# Minibinder variants against a Snodgrassella phage tail assembly protein

The binder covered a largely helical surface of the Snodgrassella phage tail assembly protein, where leucine, isoleucine, valine and phenylalanine side chains lay among charged residues and adjoining loops. The 94-residue minibinder met this surface with helices 1, 2 and 5 and the loop after helix 1. All structures and effects on binding described here were computed, and none was measured.

Target sequence: MRSILVELKHGFSIGDQTYKTLTLRQPRVADLIQAEQDISSKGGDIAFRAALIAICIERVADWDGVVTTKMISDLALTDYSILLEAFTGLDEEETQETKKDETC

Starting binder sequence: MSPLEEANEIFRKIFIAQFNNGPPGAERRLVRRIMKEMSEAKSDEELLERLRRYLMTDPEMQEILRKAGLTDIEEIARALFIALKELEAEEKAQ

This is the structural model for those sequences.
């Protein structure tokens, strides 16, 4: 199972602490099903993506809590963008994926 | 690489293609369709057939597979099937 270290600019604010690093693993089919079940009729497509990312975070720095969808949704926009890029480009950072093309 | 690990690699490619290039909700639509096929299938053979049919008949999925470079529908159907069976085993182990 592959995981990567992600560093955020503003981080998670939990209690009086701020946590800026996390490890993110590859999603599985089971994770997608879990995310859909977690948000079911309450959320839209953005909430689904946040739920999926929360499931795939293995560890937030030395914080030993459970990552929730709200924690992802509450991230600063720049941090969310960093996280999304890491999530979709797991191979990009390690394999130097070329920029996205149309099919050429 | 184990059959499960190979299946998850195929799934990851599909997911990334949907996430990067699909309309909003494409990945959620995939999940909903898979859940529906799981609930309606009465046997492992029927589930695999339903997954194959989905992959062969859904135009949006076919475009995503093309962009992901995945052309072997049979291999993809088996990969999804293997991943779903692992999920069932994990839920029972809990």
């Amino acid at each position: 199972m592959r995981s990567i270290l992600v560093e955020l600019k503003h981080g998670f604010s939990i209690g009086d602490q701020t946590y800026k690093t996390l490890t993110l693993r590859q999603p599985r089919v089971a994770d997608l099903i879990q995310a859909e079940q977690d948000i079911s009729s309450k959320g839209g497509d953005i909430a689904f993506r946040a739920a999926l990312i929360a499931i795939c975070i293995e560890r937030v720095a030395d914080w030993d809590g459970v990552v929730t969808t709200k924690m992802i949704s509450d991230l600063a926009l720049t941090d969310y963008s960093i996280l999304l890029e890491a999530f979709t480009g797991l191979d990009e950072e390690e394999t130097q994926e070329t920029k996205k093309d149309e099919t050429c | 690489m184990s059959p499960l690990e190979e299946a998850n690699e195929i799934f990851r490619k599909i997911f990334i293609a949907q996430f990067n290039n699909g309309p909003p909700g494409a990945e959620r639509r995939l999940v909903r369709r898979i859940m529906k096929e799981m609930s309606e299938a009465k046997s492992d053979e029927e589930l695999l057939e339903r997954l194959r049919r989905y992959l062969m008949t859904d135009p949006e999925m076919q475009e995503i597979l093309r962009k992901a470079g995945l052309t072997d529908i049979e291999e993809i159907a088996r990969a999804l099937f293997i991943a779903l069976k692992e999920l069932e085993a994990e839920e029972k182990a809990q």

Each variant carried one mutation and was compared with the incumbent, the best design up to that point.

## Helix 2 and the end of helix 1

Mutating N to Y at position 21 left predicted affinity about the same. Binder N21 had no consistent contact with the target, and the tyrosine variant could not be placed reliably. The starting design remained the incumbent.

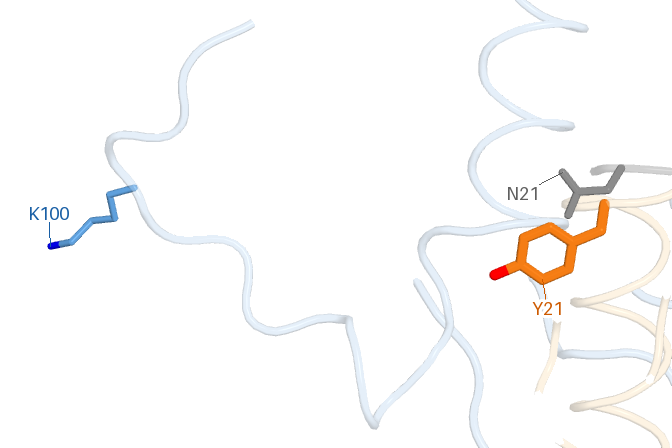
N to Y at binder position 21, with the old side chain in gray, the new one in orange and target K100 in blue. In every panel, a dashed line is a polar contact in that particular model; the text goes by what most predictions agree on, which may be fewer bonds.

G to L at position 25 gave a poorer predicted binder. The backbone of this loop glycine had hydrogen-bonded to target D45. Leucine may have disfavored the loop shape needed for that bond, though its modelled complex was too uncertain to tell.

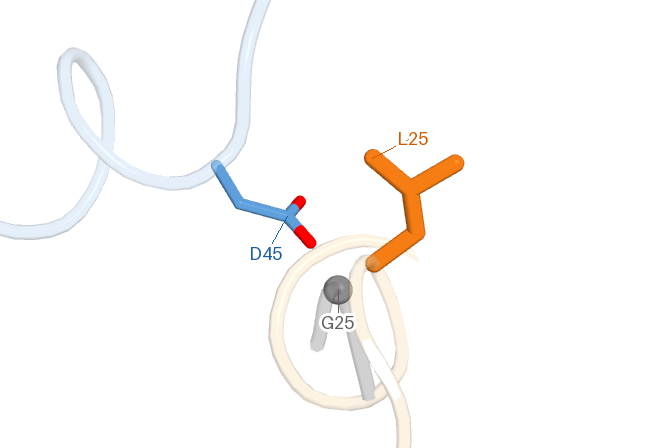
G to L at binder position 25, with target D45.

With R to N at position 28, predicted affinity decreased. From helix 2, binder R28 had formed a salt bridge with target E36, lain against target I39 and F48, and hydrogen-bonded to the target backbone at S40, G43 and G44. The variant had no dependable pose, but a short, neutral asparagine seemed unlikely to span those partners.

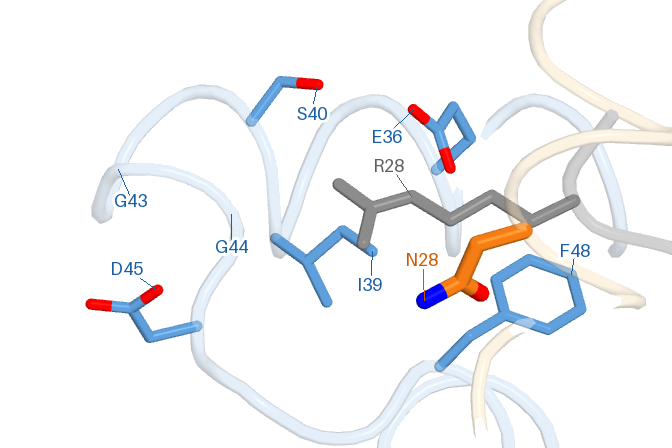
R to N at binder position 28, with target E36, I39, S40, G43, G44 and F48.

Changing R to Y at position 32 lowered predicted affinity. Binder R32, a helical turn further along, had also paired with target E36. Where tyrosine would sit was unclear, and the lost positive charge was a plausible cause.

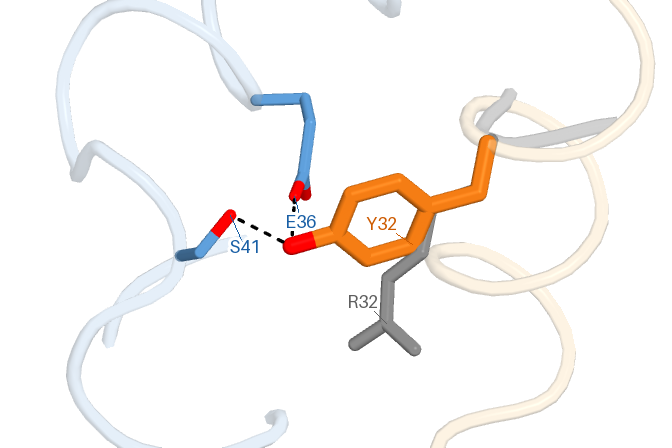
R to Y at binder position 32, with target E36 and S41.

The variant with R to W at position 28 was a poorer predicted binder. Its placement was unresolved, but aromatic bulk apparently could not replace arginine's salt bridge and hydrogen bonds to the target loop.

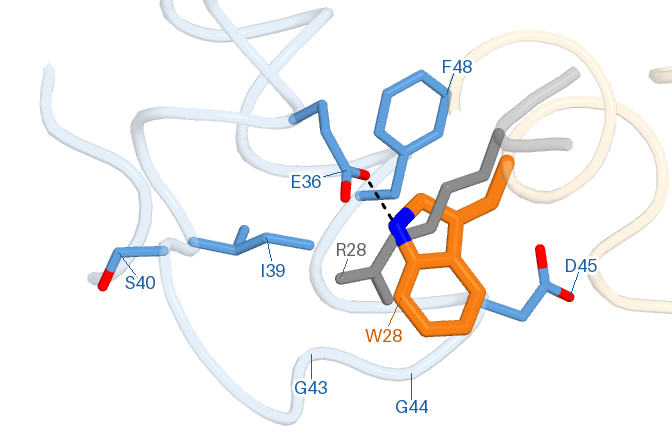
R to W at binder position 28, with target E36, I39 and F48.

N to T at position 20 made little difference to predicted affinity. Binder N20, in helix 1, had only grazed target T88, whereas threonine packed against it. Binder R12 and R32 gained packing with target D91 and E36 respectively, while binder L87 lost target I33. The mutation was not kept.

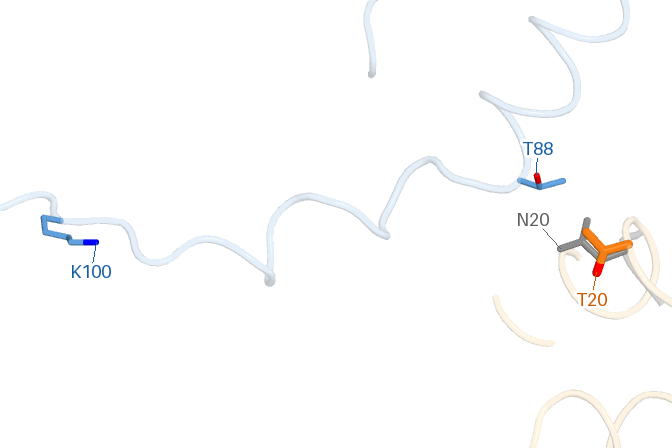
N to T at binder position 20, with target T88 and K100.

On mutating R to K at position 28, predicted affinity decreased. Lysine kept the charge that suited target E36, yet no reliable complex emerged. Taken with asparagine and tryptophan, this suggested that the site favored arginine's flat guanidinium group, which can donate hydrogen bonds in several directions.

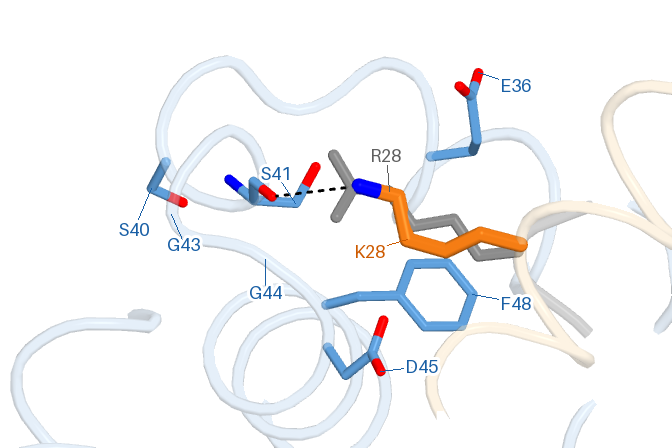
R to K at binder position 28, with target E36, S40, G43 and G44.

E to H at position 27 produced a poorer predicted binder. Binder E27, in helix 2, had rested against target F48 and formed a salt bridge with target R49. Histidine's contacts could not be established, but it offered no negative charge for that pairing, which probably contributed.

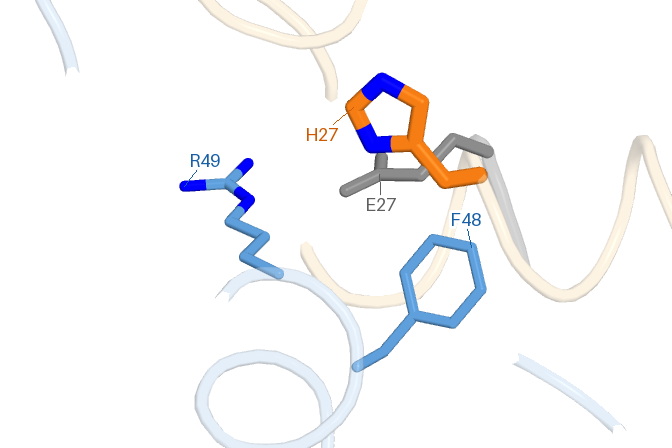
E to H at binder position 27, with target F48 and R49.

## Along helices 1 and 2

After F to L at position 19, predicted affinity held roughly steady. Binder F19, in helix 1, had packed against target R49, L84, F87 and T88, and leucine retained all but L84. Binder R28 traded packing with target I39 for a salt bridge to target D45, and binder R32 gained packing with target E36. A smaller hydrophobic residue seemed adequate, but the incumbent stayed.

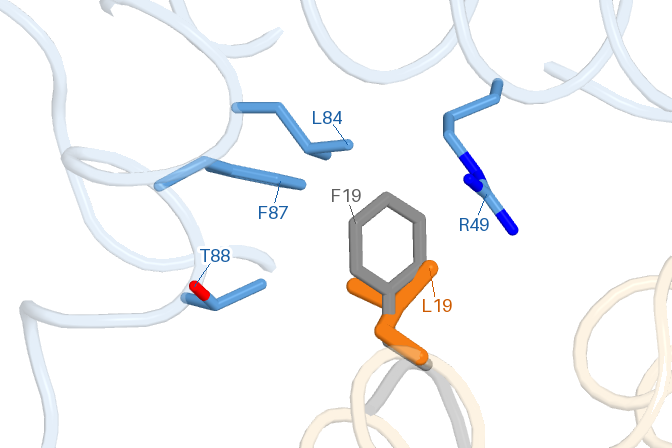
F to L at binder position 19, with target R49, L84, F87 and T88.

Mutating I to K at position 16 increased predicted affinity. Binder I16, in helix 1, had scarcely reached target T88, while lysine lay against target E92 and formed a salt bridge with it. A long, positive side chain appeared to suit this acidic stretch, and the variant became the incumbent.

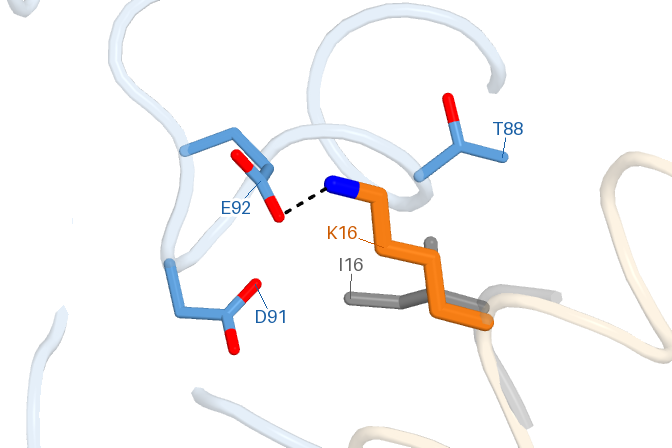
I to K at binder position 16, with target T88, D91 and E92.

On this new background, R to Y at position 32 gave a far poorer predicted binder. The incumbent's R32 had both packed against target E36 and paired with its charge. The tyrosine variant again lacked a trustworthy pose, so the lost salt bridge remained an inferred explanation.

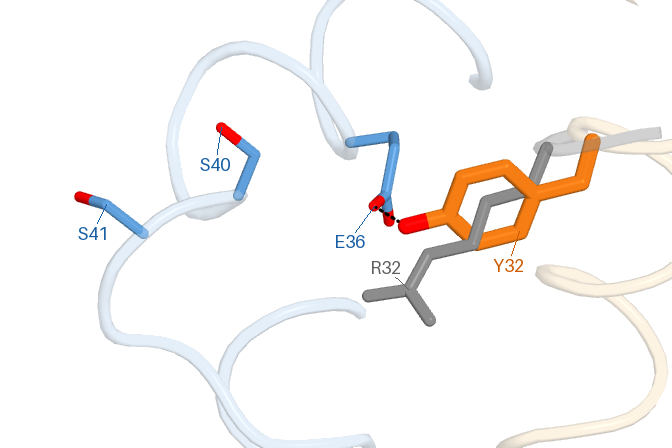
R to Y at binder position 32, with target E36, S40 and S41.

M to W at position 38 left predicted affinity essentially unchanged. On helix 2, tryptophan turned methionine's glancing contact with target I33 into fuller packing. Target D45 gained a salt bridge with binder R28 but lost its hydrogen bond to binder G25. These shifts may have offset one another, and methionine was retained.

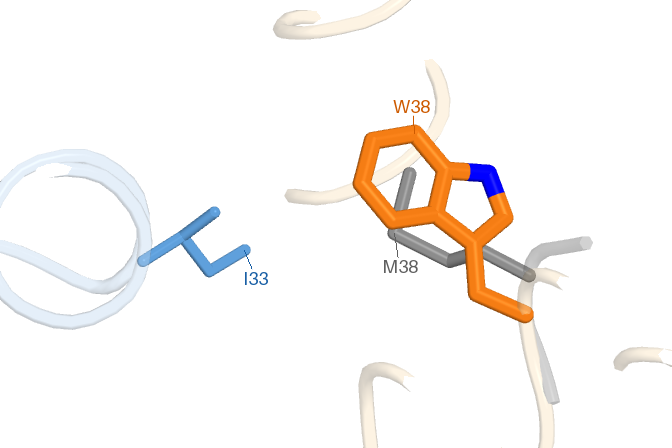
M to W at binder position 38, with target I33.

## Helix 1 beside target Q26

The variant carrying R to Y at position 12 was a better predicted binder. Binder R12 had packed against and hydrogen-bonded to target Q26. Tyrosine spread across target Q26, P27, T88, L90 and D91 and hydrogen-bonded to the target backbone at F87 and L90, a broader fit that probably underlay the gain. Binder E9 also acquired a salt bridge with target R2 and a hydrogen bond to target Q26, while binder K16 shifted its packing from target E92 to T88. This variant, with binder K16 and Y12, became the incumbent.

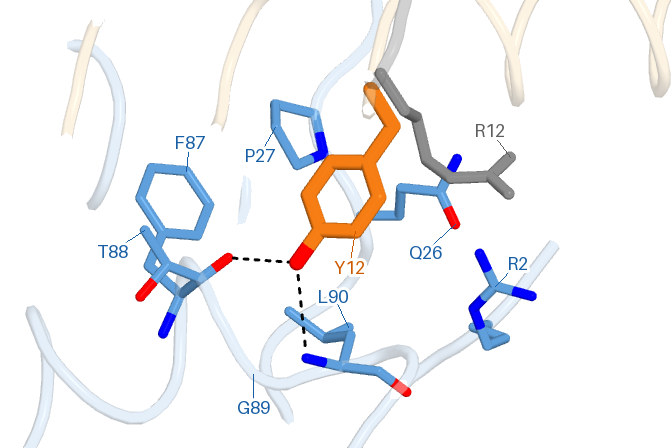
R to Y at binder position 12, with target Q26, P27, F87, T88 and L90.

With Y to L at position 12, predicted affinity decreased sharply. Leucine reached only target Q26 and P27, and binder E9 lost its hydrogen bond to target Q26. Shorter and without a hydroxyl, leucine apparently could not bridge to the target helix bearing F87 and L90.

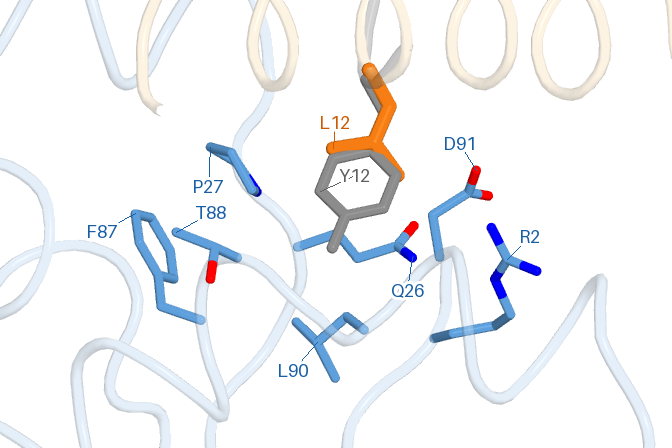
Y to L at binder position 12, with target Q26, P27, F87 and L90.

Y to F at position 12 yielded a poorer predicted binder. The ring still met target Q26, P27 and T88, but the backbone hydrogen bonds and packing with target L90 and D91 disappeared. Binder K16 also lost packing with target D91. The loss was smaller than with leucine, suggesting that both ring and hydroxyl contributed.

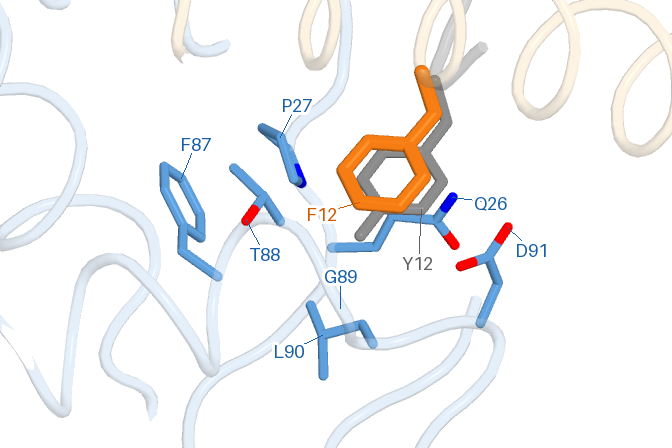
Y to F at binder position 12, with target P27, F87, T88, L90 and D91.

Changing E to Y at position 9 decreased predicted affinity. Tyrosine lay against target D91, giving up glutamate's salt bridge to target R2 and hydrogen bond to target Q26. Binder F11 and F15 also lost packing with target R28 and P27 respectively. New hydrogen bonds from binder N8, Y12 and K16 to the target backbone seemingly did not compensate, and the incumbent stood.

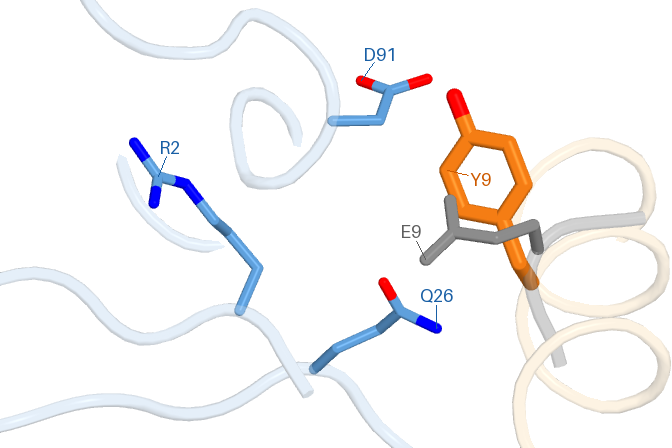
E to Y at binder position 9, with target R2, Q26 and D91.

## Helix 5 beside target V29

L to M at position 84 made neither a better nor a poorer predicted binder. The binder's leucine had only brushed target V29 and I33, and methionine made similarly marginal contact with V29. It was not carried forward.

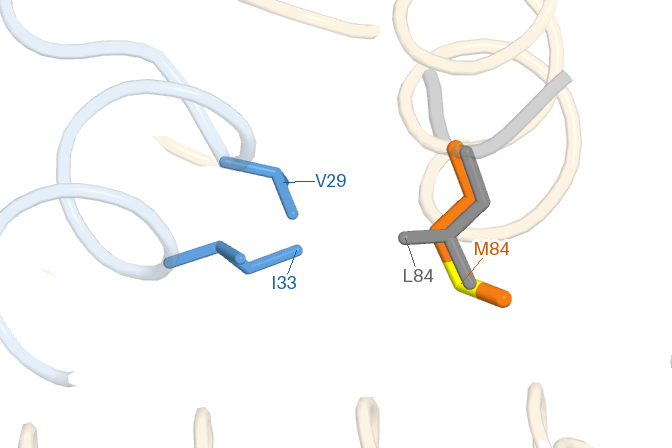
L to M at binder position 84, with target V29 and I33.

With A to E at position 83, predicted affinity increased greatly. Binder A83 had packed only against target V29. Glutamate kept that contact, extended alongside target R28 and hydrogen-bonded to the backbone of target V29. Exposed amide groups at the start of a helix often suit a carboxylate, which may explain the gain. Binder F11 and I34 also gained packing with target P27 and V29 respectively, while binder R28 lost packing with target E36 but kept the salt bridge. The variant became the incumbent.

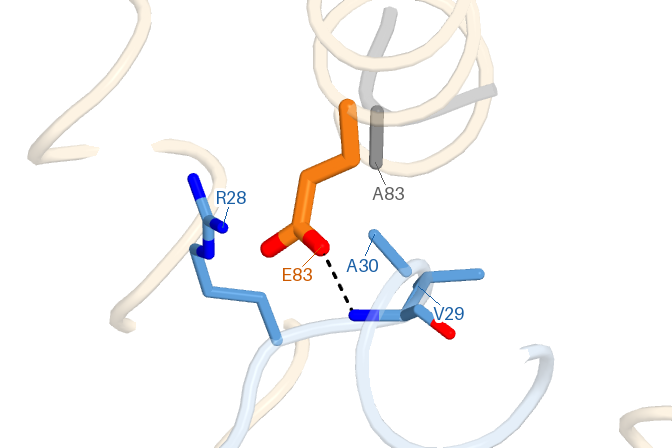
A to E at binder position 83, with target R28, V29 and A30.

## The whole interface

The best design combined I to K at position 16, R to Y at position 12 and A to E at position 83. It was a far better predicted binder than the start, with a confidently modelled interface.

Final binder sequence: MSPLEEANEIFYKIFKAQFNNGPPGAERRLVRRIMKEMSEAKSDEELLERLRRYLMTDPEMQEILRKAGLTDIEEIARALFIELKELEAEEKAQ

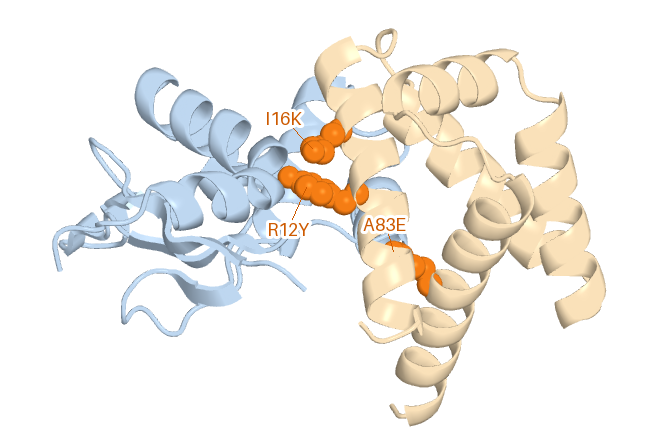
The final complex, with the target in pale blue, the binder in pale orange and side chains that differ from the start as orange spheres.

The predictions favored a hydrophobic center surrounded by specific polar contacts. Binder F11, F15, F19, V31, I34 and M35 covered the target patch around V29, L32, I33, L52 and F87. Of these binder positions only 19 was varied, and it tolerated leucine. Extra packing at binder positions 20 and 38 brought no clear benefit.

Around that center, the favored binder residues bonded to the target backbone: tyrosine at 12, glycine at 25, arginine at 28 and glutamate at 83. Complementary charges were also preferred, with binder E9 and E27 facing target R2 and R49, binder R32 facing target E36, and binder K16 facing target E92 or, in the final design, D91. The predictions argued against removing the charges at binder positions 9, 27 and 32, putting leucine in place of the loop glycine, or making even the conservative swaps to lysine at 28 and phenylalanine at 12.